The starting design was a 118-residue nanobody modelled against a RelE/StbE family mRNA interferase toxin, from a type II toxin-antitoxin system of Candidatus Taylorbacteria.

Target: MIQKKAAKQQAIFSRNPFHPSLNSEEIAPKERAIWTFRVDRKYRIAFRFVDGRTVLLLTVGPHDWIYKLFR

Starting binder: EVQLVESGGGLVQAGGSLRLSCAASGSISRIIVRRWYRQAPGKQRELVASIYSSGSTYYVDSVKGRFTISRDNAENTLYLQMNSLKPEDTAVYYCWDLYDDPESWTYWGQGTQVTVSS

Predicted starting complex, target first:
């Protein structure tokens, strides 16, 4: 279930990281330059922009867990 | 497509000041955030300062109070005013933009050298 939702959101992401359904946001601390995008109401994928259209996908998890992980 | 060109680097004595510019040209999309990074010899590239589309700014601790990021949206130009320069600030400085653009998301400048002598 989550795997299918993640695949769908990744397809949207690869076209436009700022598509409204993704709710992409940069998380604190800002110096780490870690972003997340929404998979569903509970889960997000953490990532970092590299260059051009290249990103590094870091992990997937619940919203609050991700914020604590990158503190 | 966007091209970023930095200027304003050079050799300066400790305690001195420099102002860097980053001119953006080409098809400028909606800007999400603009940043300055720097890379000292033998080190990884590090964030220096950011300015978000809202106007909010962020600085790493090592430059707080000494550096000021600003922009001129009419000229599509990003600035970094660097005061009270230290030898530790010696690096190549790069500007970096993040756009809300499905064709290309990020752009890097070529860099401008800043050398602070003691």

All structures and binding outcomes here were predicted, not measured. Numbering is sequential along each chain, with no antibody scheme.

The binder's CDR3 laid Leu98 against target Phe18, Trp35 and Phe49, and spread Trp105 over target Phe13, Ser14, Pro17, Phe49, Arg53 and Val55. Binder Trp105 and Thr106 both paired their backbones with that of target Gly52. At a charged patch, binder Arg35 and Tyr52 held target Glu26, while binder Tyr58 lay against target Lys30 and Glu31.

The first mutant put asparagine in place of binder Asp100, and predicted affinity was essentially unchanged. Both side chains rested on target Phe18, a contact that apparently needed no charge.

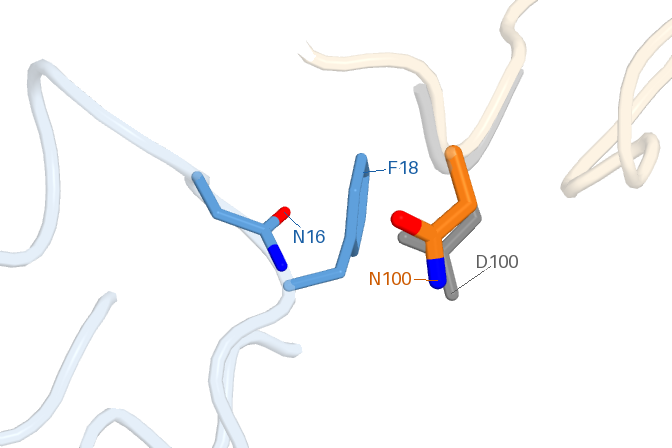
Asparagine (orange) in place of Asp100 (gray), with target Asn16 and Phe18 (blue). In every panel, a dashed line is a polar contact in that particular model; some don't hold up in repeat predictions, and the text doesn't count them.

Arginine in place of binder Ser104 was neutral in the calculation. Serine had grazed target Gly52 and Arg53, and the longer arginine settled against the glycine without evident benefit.

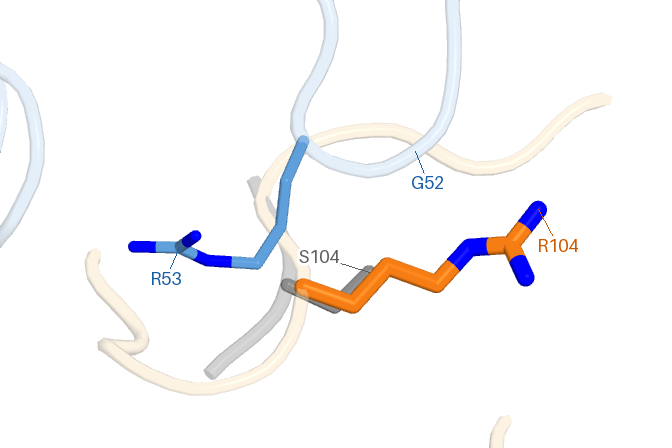
Arginine in place of Ser104, with target Gly52 and Arg53.

The next mutant combined asparagine in place of binder Tyr52, isoleucine in place of Leu98, aspartate in place of Glu103 and glutamate in place of Ser104, with little net predicted effect. Isoleucine kept leucine's aromatic partners, as suits a hydrophobic residue of equal size. The hydrogen bond to target Glu26 disappeared, perhaps offset by new packing on target Lys30, Glu31 and Gly52.

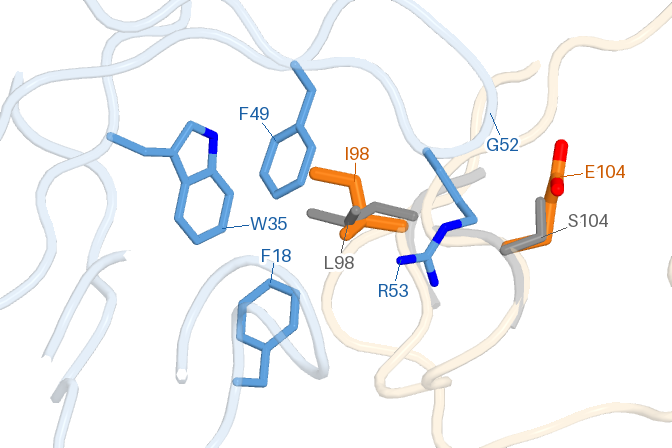
Isoleucine and glutamate in place of Leu98 and Ser104, with target Phe18, Trp35, Phe49 and Gly52.

Histidine in place of binder Asp101 was expected neither to help nor to hurt. Neither residue touched the target steadily, and the starting sequence remained the best design so far.

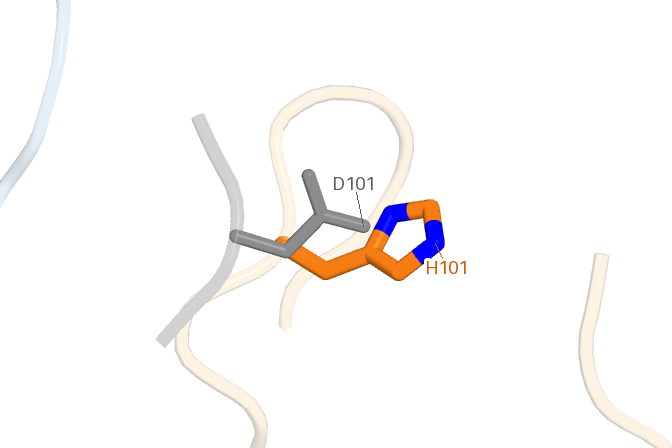
Histidine in place of binder Asp101.

Alanine in place of binder Pro102, with glycine in place of Glu103, was favored by the calculation. Position 102 kept its backbone hydrogen bond to target Arg53, while binder Ser104 gained packing on target Gly52 and binder Thr106 lost it on target Asp51. Both swaps loosen a backbone, which may have let the loop settle differently. They were carried forward.

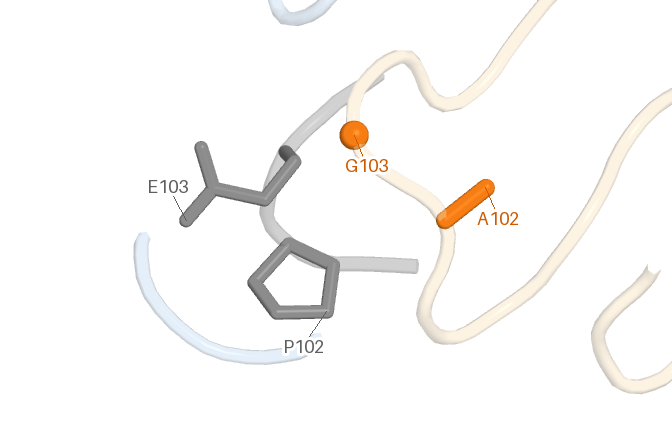
Alanine and glycine in place of Pro102 and Glu103, with the old binder overlaid on the new pose.

Onto that design went phenylalanine in place of binder Tyr58, glycine in place of Asp100, serine in place of Gly103 and isoleucine in place of Ser104, and predicted affinity increased. Phe58 still lay on target Lys30 and Glu31, without tyrosine's hydrogen bond, and Gly100 only brushed target Phe18. Binder Ser103 took over the backbone hydrogen bond to target Arg53, against which the new isoleucine also packed. Binder Asp101 now hydrogen-bonded to target Asn16, and binder Trp96 reached target Phe49. CDR3 seemed to have found a closer fit, though no single swap could be credited. This became the best design so far.

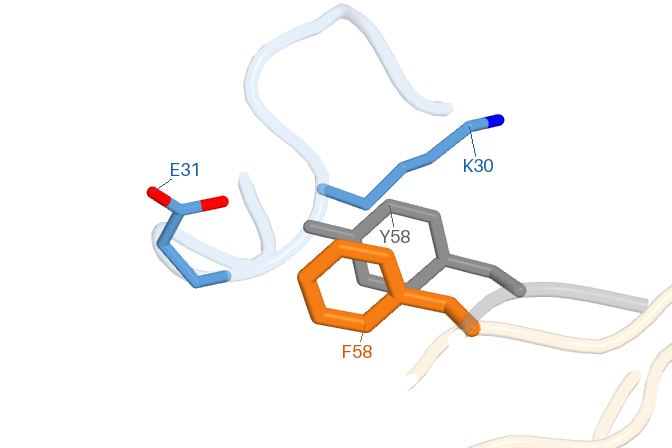
Phenylalanine in place of Tyr58, with target Lys30 and Glu31.

Aspartate in place of binder Tyr52, leucine in place of Phe58, valine in place of Leu98 and serine in place of Gly100 sharply decreased predicted affinity. Asp52 lost hold of target Glu26, which it may have repelled. The smaller Leu58 no longer reached target Glu31, and binder Val98 fell short of target Trp35. Any of these losses could have contributed, despite some new packing elsewhere.

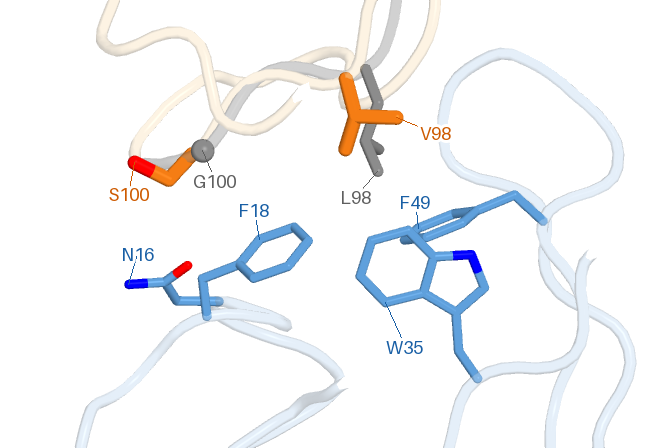
Valine and serine in place of Leu98 and Gly100, with target Phe18, Trp35 and Phe49.

Valine in place of binder Ile32 left predicted affinity about level and was not kept. The shorter CDR1 side chain still reached target Phe18.

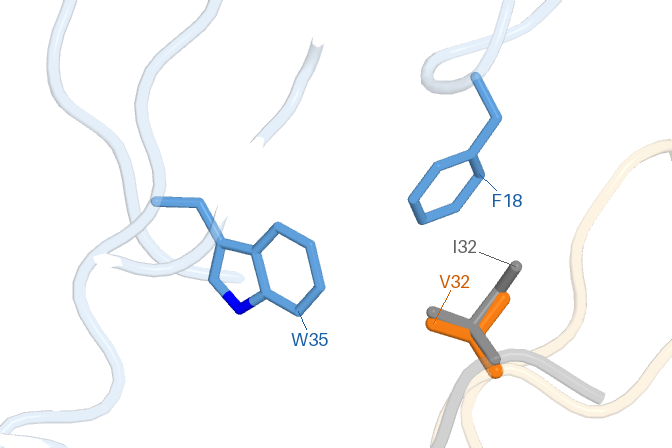
Valine in place of Ile32, with target Phe18 and Trp35.

Tyrosine in place of binder Phe58, with asparagine in place of Gly100, was expected to hurt. Tyrosine regained its hydrogen bond to target Glu31 and asparagine rested on target Phe18, so the contacts did not explain the decline.

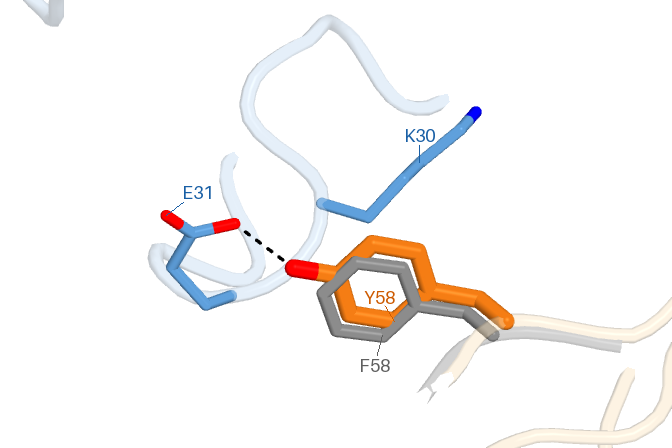
Tyrosine in place of Phe58, with target Lys30 and Glu31.

For valine in place of binder Ile32 together with arginine in place of Ile104, the predicted effect was negative. Position 104 stopped packing on target Arg53, binder Asp101 lost target Asn16, and binder Trp96 left target Phe49. Since the valine alone had been neutral, arginine was the likelier cause. It had matched serine earlier, but apparently could not replace isoleucine's packing beside a positively charged target residue.

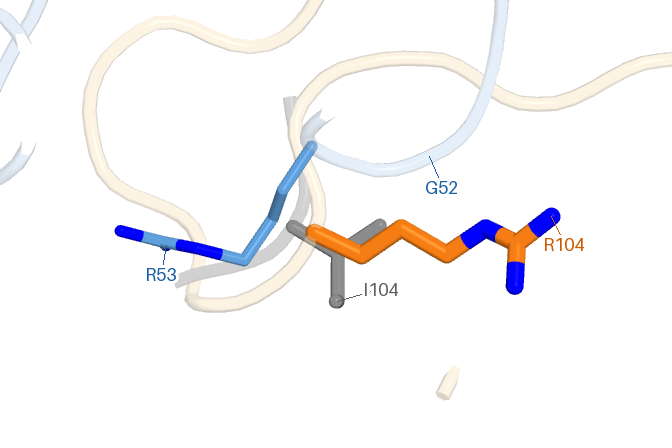
Arginine in place of Ile104, with target Gly52 and Arg53.

Histidine in place of binder Asp101 and phenylalanine in place of Thr106 were together strongly disfavored by the calculation. The mutant could not be placed reliably, leaving only the old contacts as evidence. A bulky ring at 106 may have disturbed the backbone pairing with target Gly52. However, the once harmless histidine now replaced an aspartate bonded to target Asn16, so either swap could have mattered.

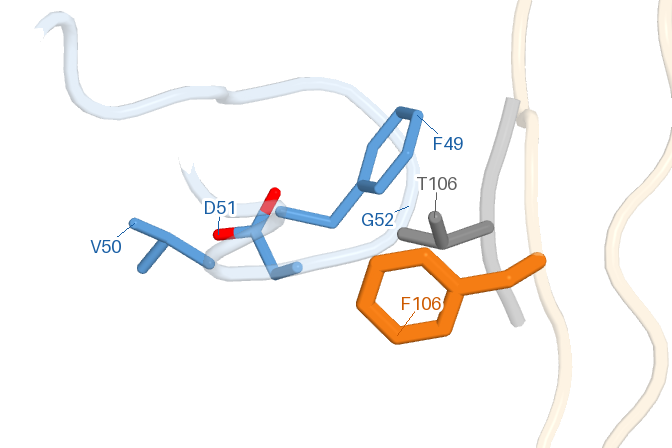
Phenylalanine in place of Thr106, with target Phe49 through Gly52.

A mutant with tyrosine in place of binder Phe58, asparagine in place of Gly100 and phenylalanine in place of both Trp105 and Thr106 was expected to reduce affinity greatly. No trustworthy binding arrangement emerged. The first two swaps had done less harm by themselves, which pointed to one or both of the others, at the positions paired with target Gly52.

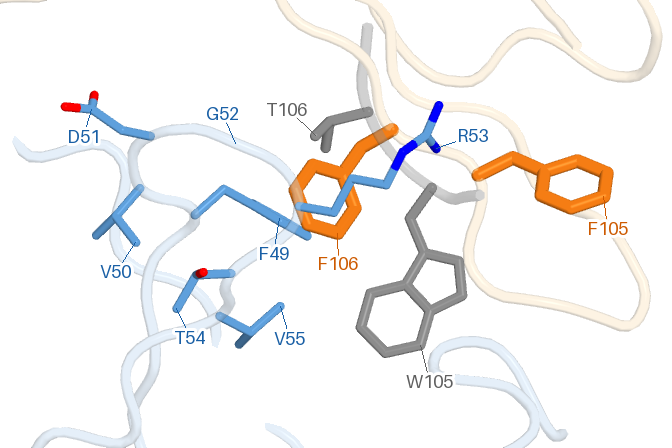
Phenylalanines in place of Trp105 and Thr106, with target Phe49 through Val55.

With serine in place of binder Arg30, arginine in place of Tyr99, glycine in place of Asp101 and phenylalanine in place of Trp105, predicted affinity decreased steeply. The binder's position became uncertain. Its Arg30 and Tyr99 had only skimmed target Phe18, so losing tryptophan's broad surface or the bond to target Asn16 seemed the more plausible cause.

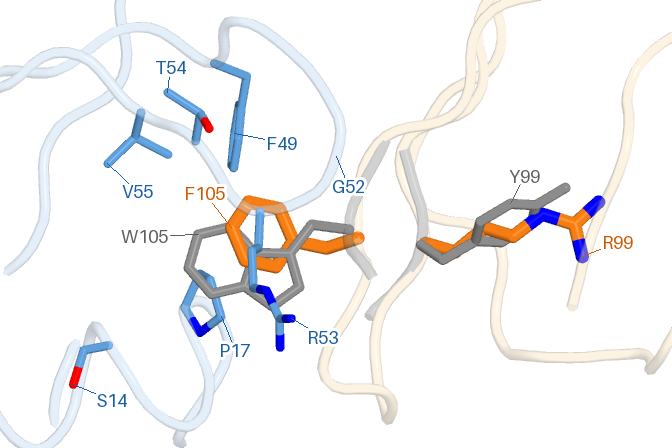
Phenylalanine and arginine in place of Trp105 and Tyr99, with target Pro17, Phe49, Arg53 and Val55.

Glutamate in place of binder Ala102 was disfavored by the calculation. Alanine had made no lasting contact, and glutamate only grazed target Arg15 and Arg53, while binder Trp96 slipped off target Phe49. Nearby opposite charges yielded no salt bridge, but the reason for the decline was unclear.

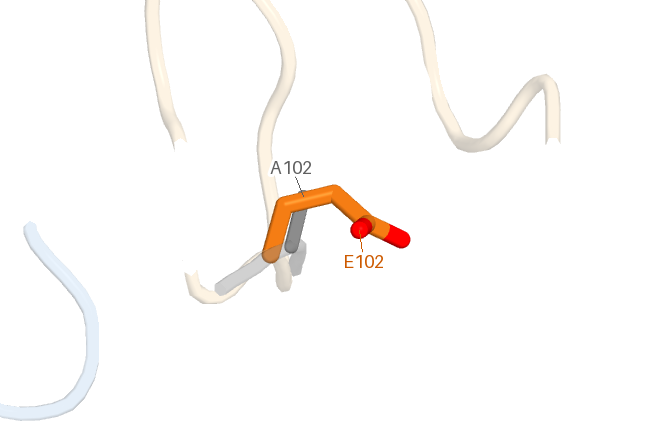
Glutamate in place of binder Ala102.

Glycine in place of binder Leu98 had a strongly negative predicted effect. The model gave no dependable complex. Leucine had lain against target Phe18, Trp35 and Phe49, and removing its side chain probably left that aromatic patch uncovered. As a lone swap, this was direct evidence for the position's importance.

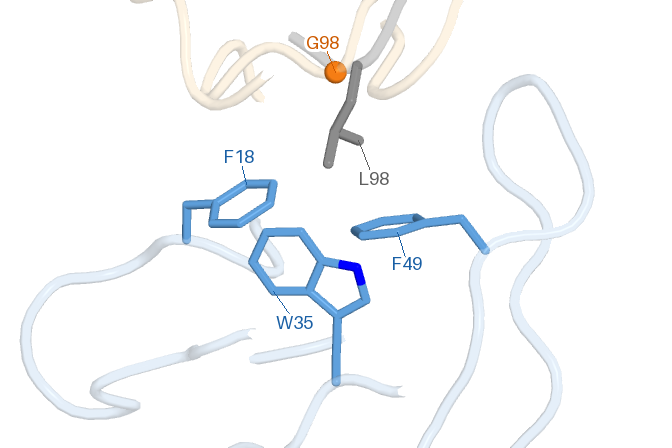
Glycine in place of Leu98, with target Phe18, Trp35 and Phe49.

Lysine in place of binder Leu98, with phenylalanine in place of Trp105, was expected to hurt badly. The new contacts could not be established. Both original residues had touched target Phe49, and a charged group plus a smaller ring presumably suited that nonpolar surface poorly.

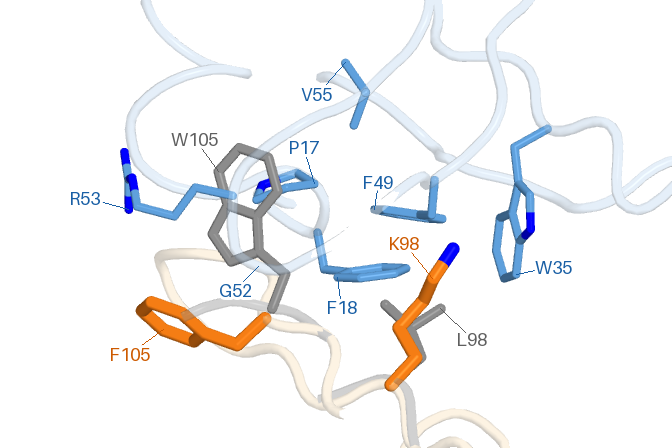
Lysine and phenylalanine in place of Leu98 and Trp105, overlaid on the earlier pose, with target Phe18, Trp35 and Phe49.

Phenylalanine in place of binder Tyr99 and histidine in place of Thr106 greatly decreased predicted affinity. No reliable placement was found. The first swap only removed a hydroxyl from a peripheral residue, so suspicion fell on the ring replacing threonine beside target Phe49 and Gly52, though it was never tested alone.

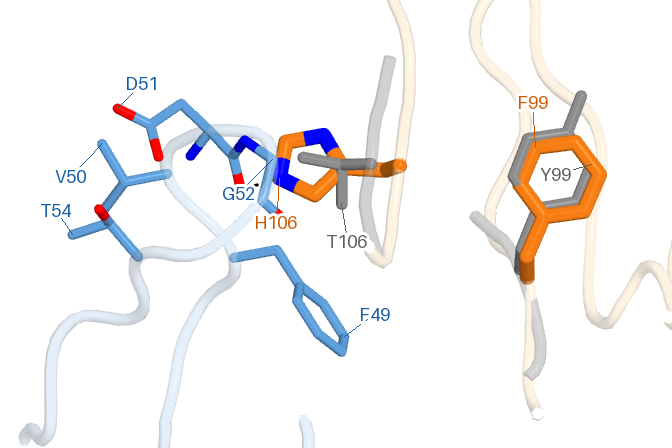
Histidine and phenylalanine in place of Thr106 and Tyr99, with target Phe49 through Gly52.

Threonine in place of binder Trp96 was expected to enhance affinity, and was carried forward. Tryptophan had leaned on target Phe49, whereas threonine made no steady contact. Binder Ile32 gained target Trp35 and binder Trp108 gained target Asp51, while binder Trp105 and Thr106 shed some contacts. Removing bulk may have let the binder reseat, although this mixed exchange did not settle the cause.

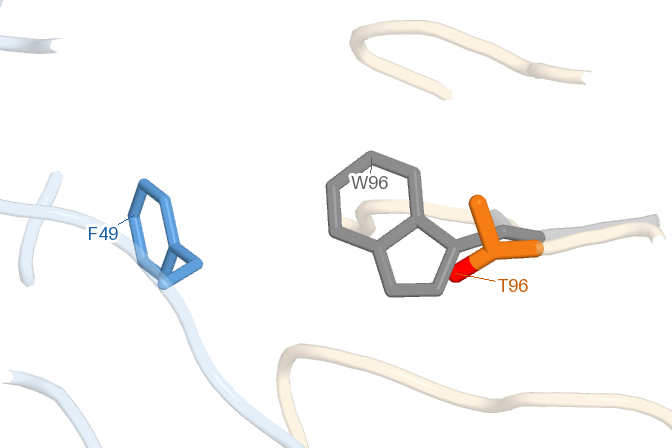
Threonine in place of Trp96, with target Phe49.

Histidine in place of binder Tyr52, with leucine in place of Phe58, was heavily disfavored by the calculation. The complex could not be modelled with confidence. The original rings had covered target Glu26, Lys30 and Glu31, and smaller residues may have covered those long side chains less well.

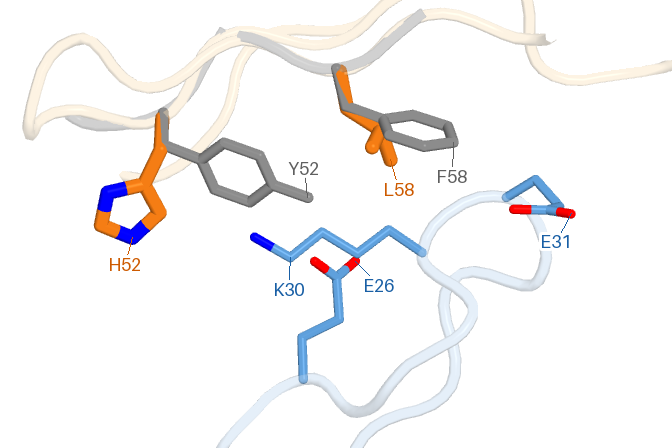
Histidine and leucine in place of Tyr52 and Phe58, overlaid on the earlier pose, with target Glu26, Lys30 and Glu31.

The best design overall differed from the start by binder Phe58, Thr96, Gly100, Ala102, Ser103 and Ile104. The calculation strongly favored it over the starting design, with moderate confidence in its interface.

Final binder: EVQLVESGGGLVQAGGSLRLSCAASGSISRIIVRRWYRQAPGKQRELVASIYSSGSTFYVDSVKGRFTISRDNAENTLYLQMNSLKPEDTAVYYCTDLYGDASIWTYWGQGTQVTVSS

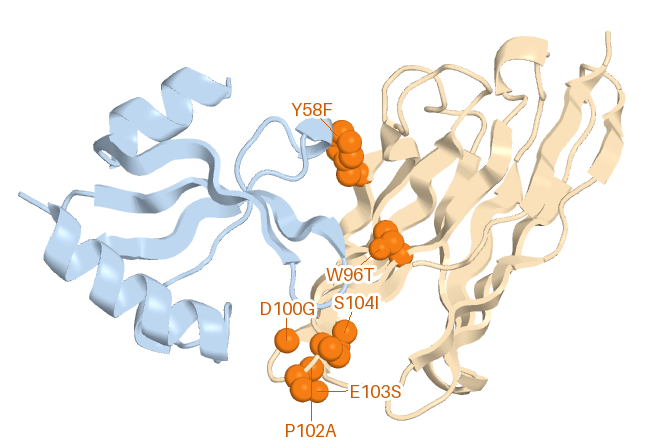
The final complex, with the target pale blue, the binder pale orange and the changed side chains as orange spheres.

Overall, the predictions favored a binder with a leucine-sized hydrophobic side chain at 98, covering target Phe18, Trp35 and Phe49. Isoleucine was tolerated, whereas mutants carrying glycine, valine or lysine there fared far worse. They also favored keeping binder Trp105 and Thr106 paired with target Gly52. Every mutant with phenylalanine at 105 or a ring at 106 was strongly disfavored, though always alongside other swaps.

Around that core, the calculation preferred threonine to tryptophan at binder position 96, alanine to glutamate at 102, and isoleucine to arginine at 104, in a loop carrying Gly100, Asp101 and Ser103. Facing target Glu26, Lys30 and Glu31, the favored designs kept binder Arg35 and aromatic rings at 52 and 58. Losing Tyr52 was tolerated in one combination, but both mutants that shrank the two positions together had much lower predicted affinity.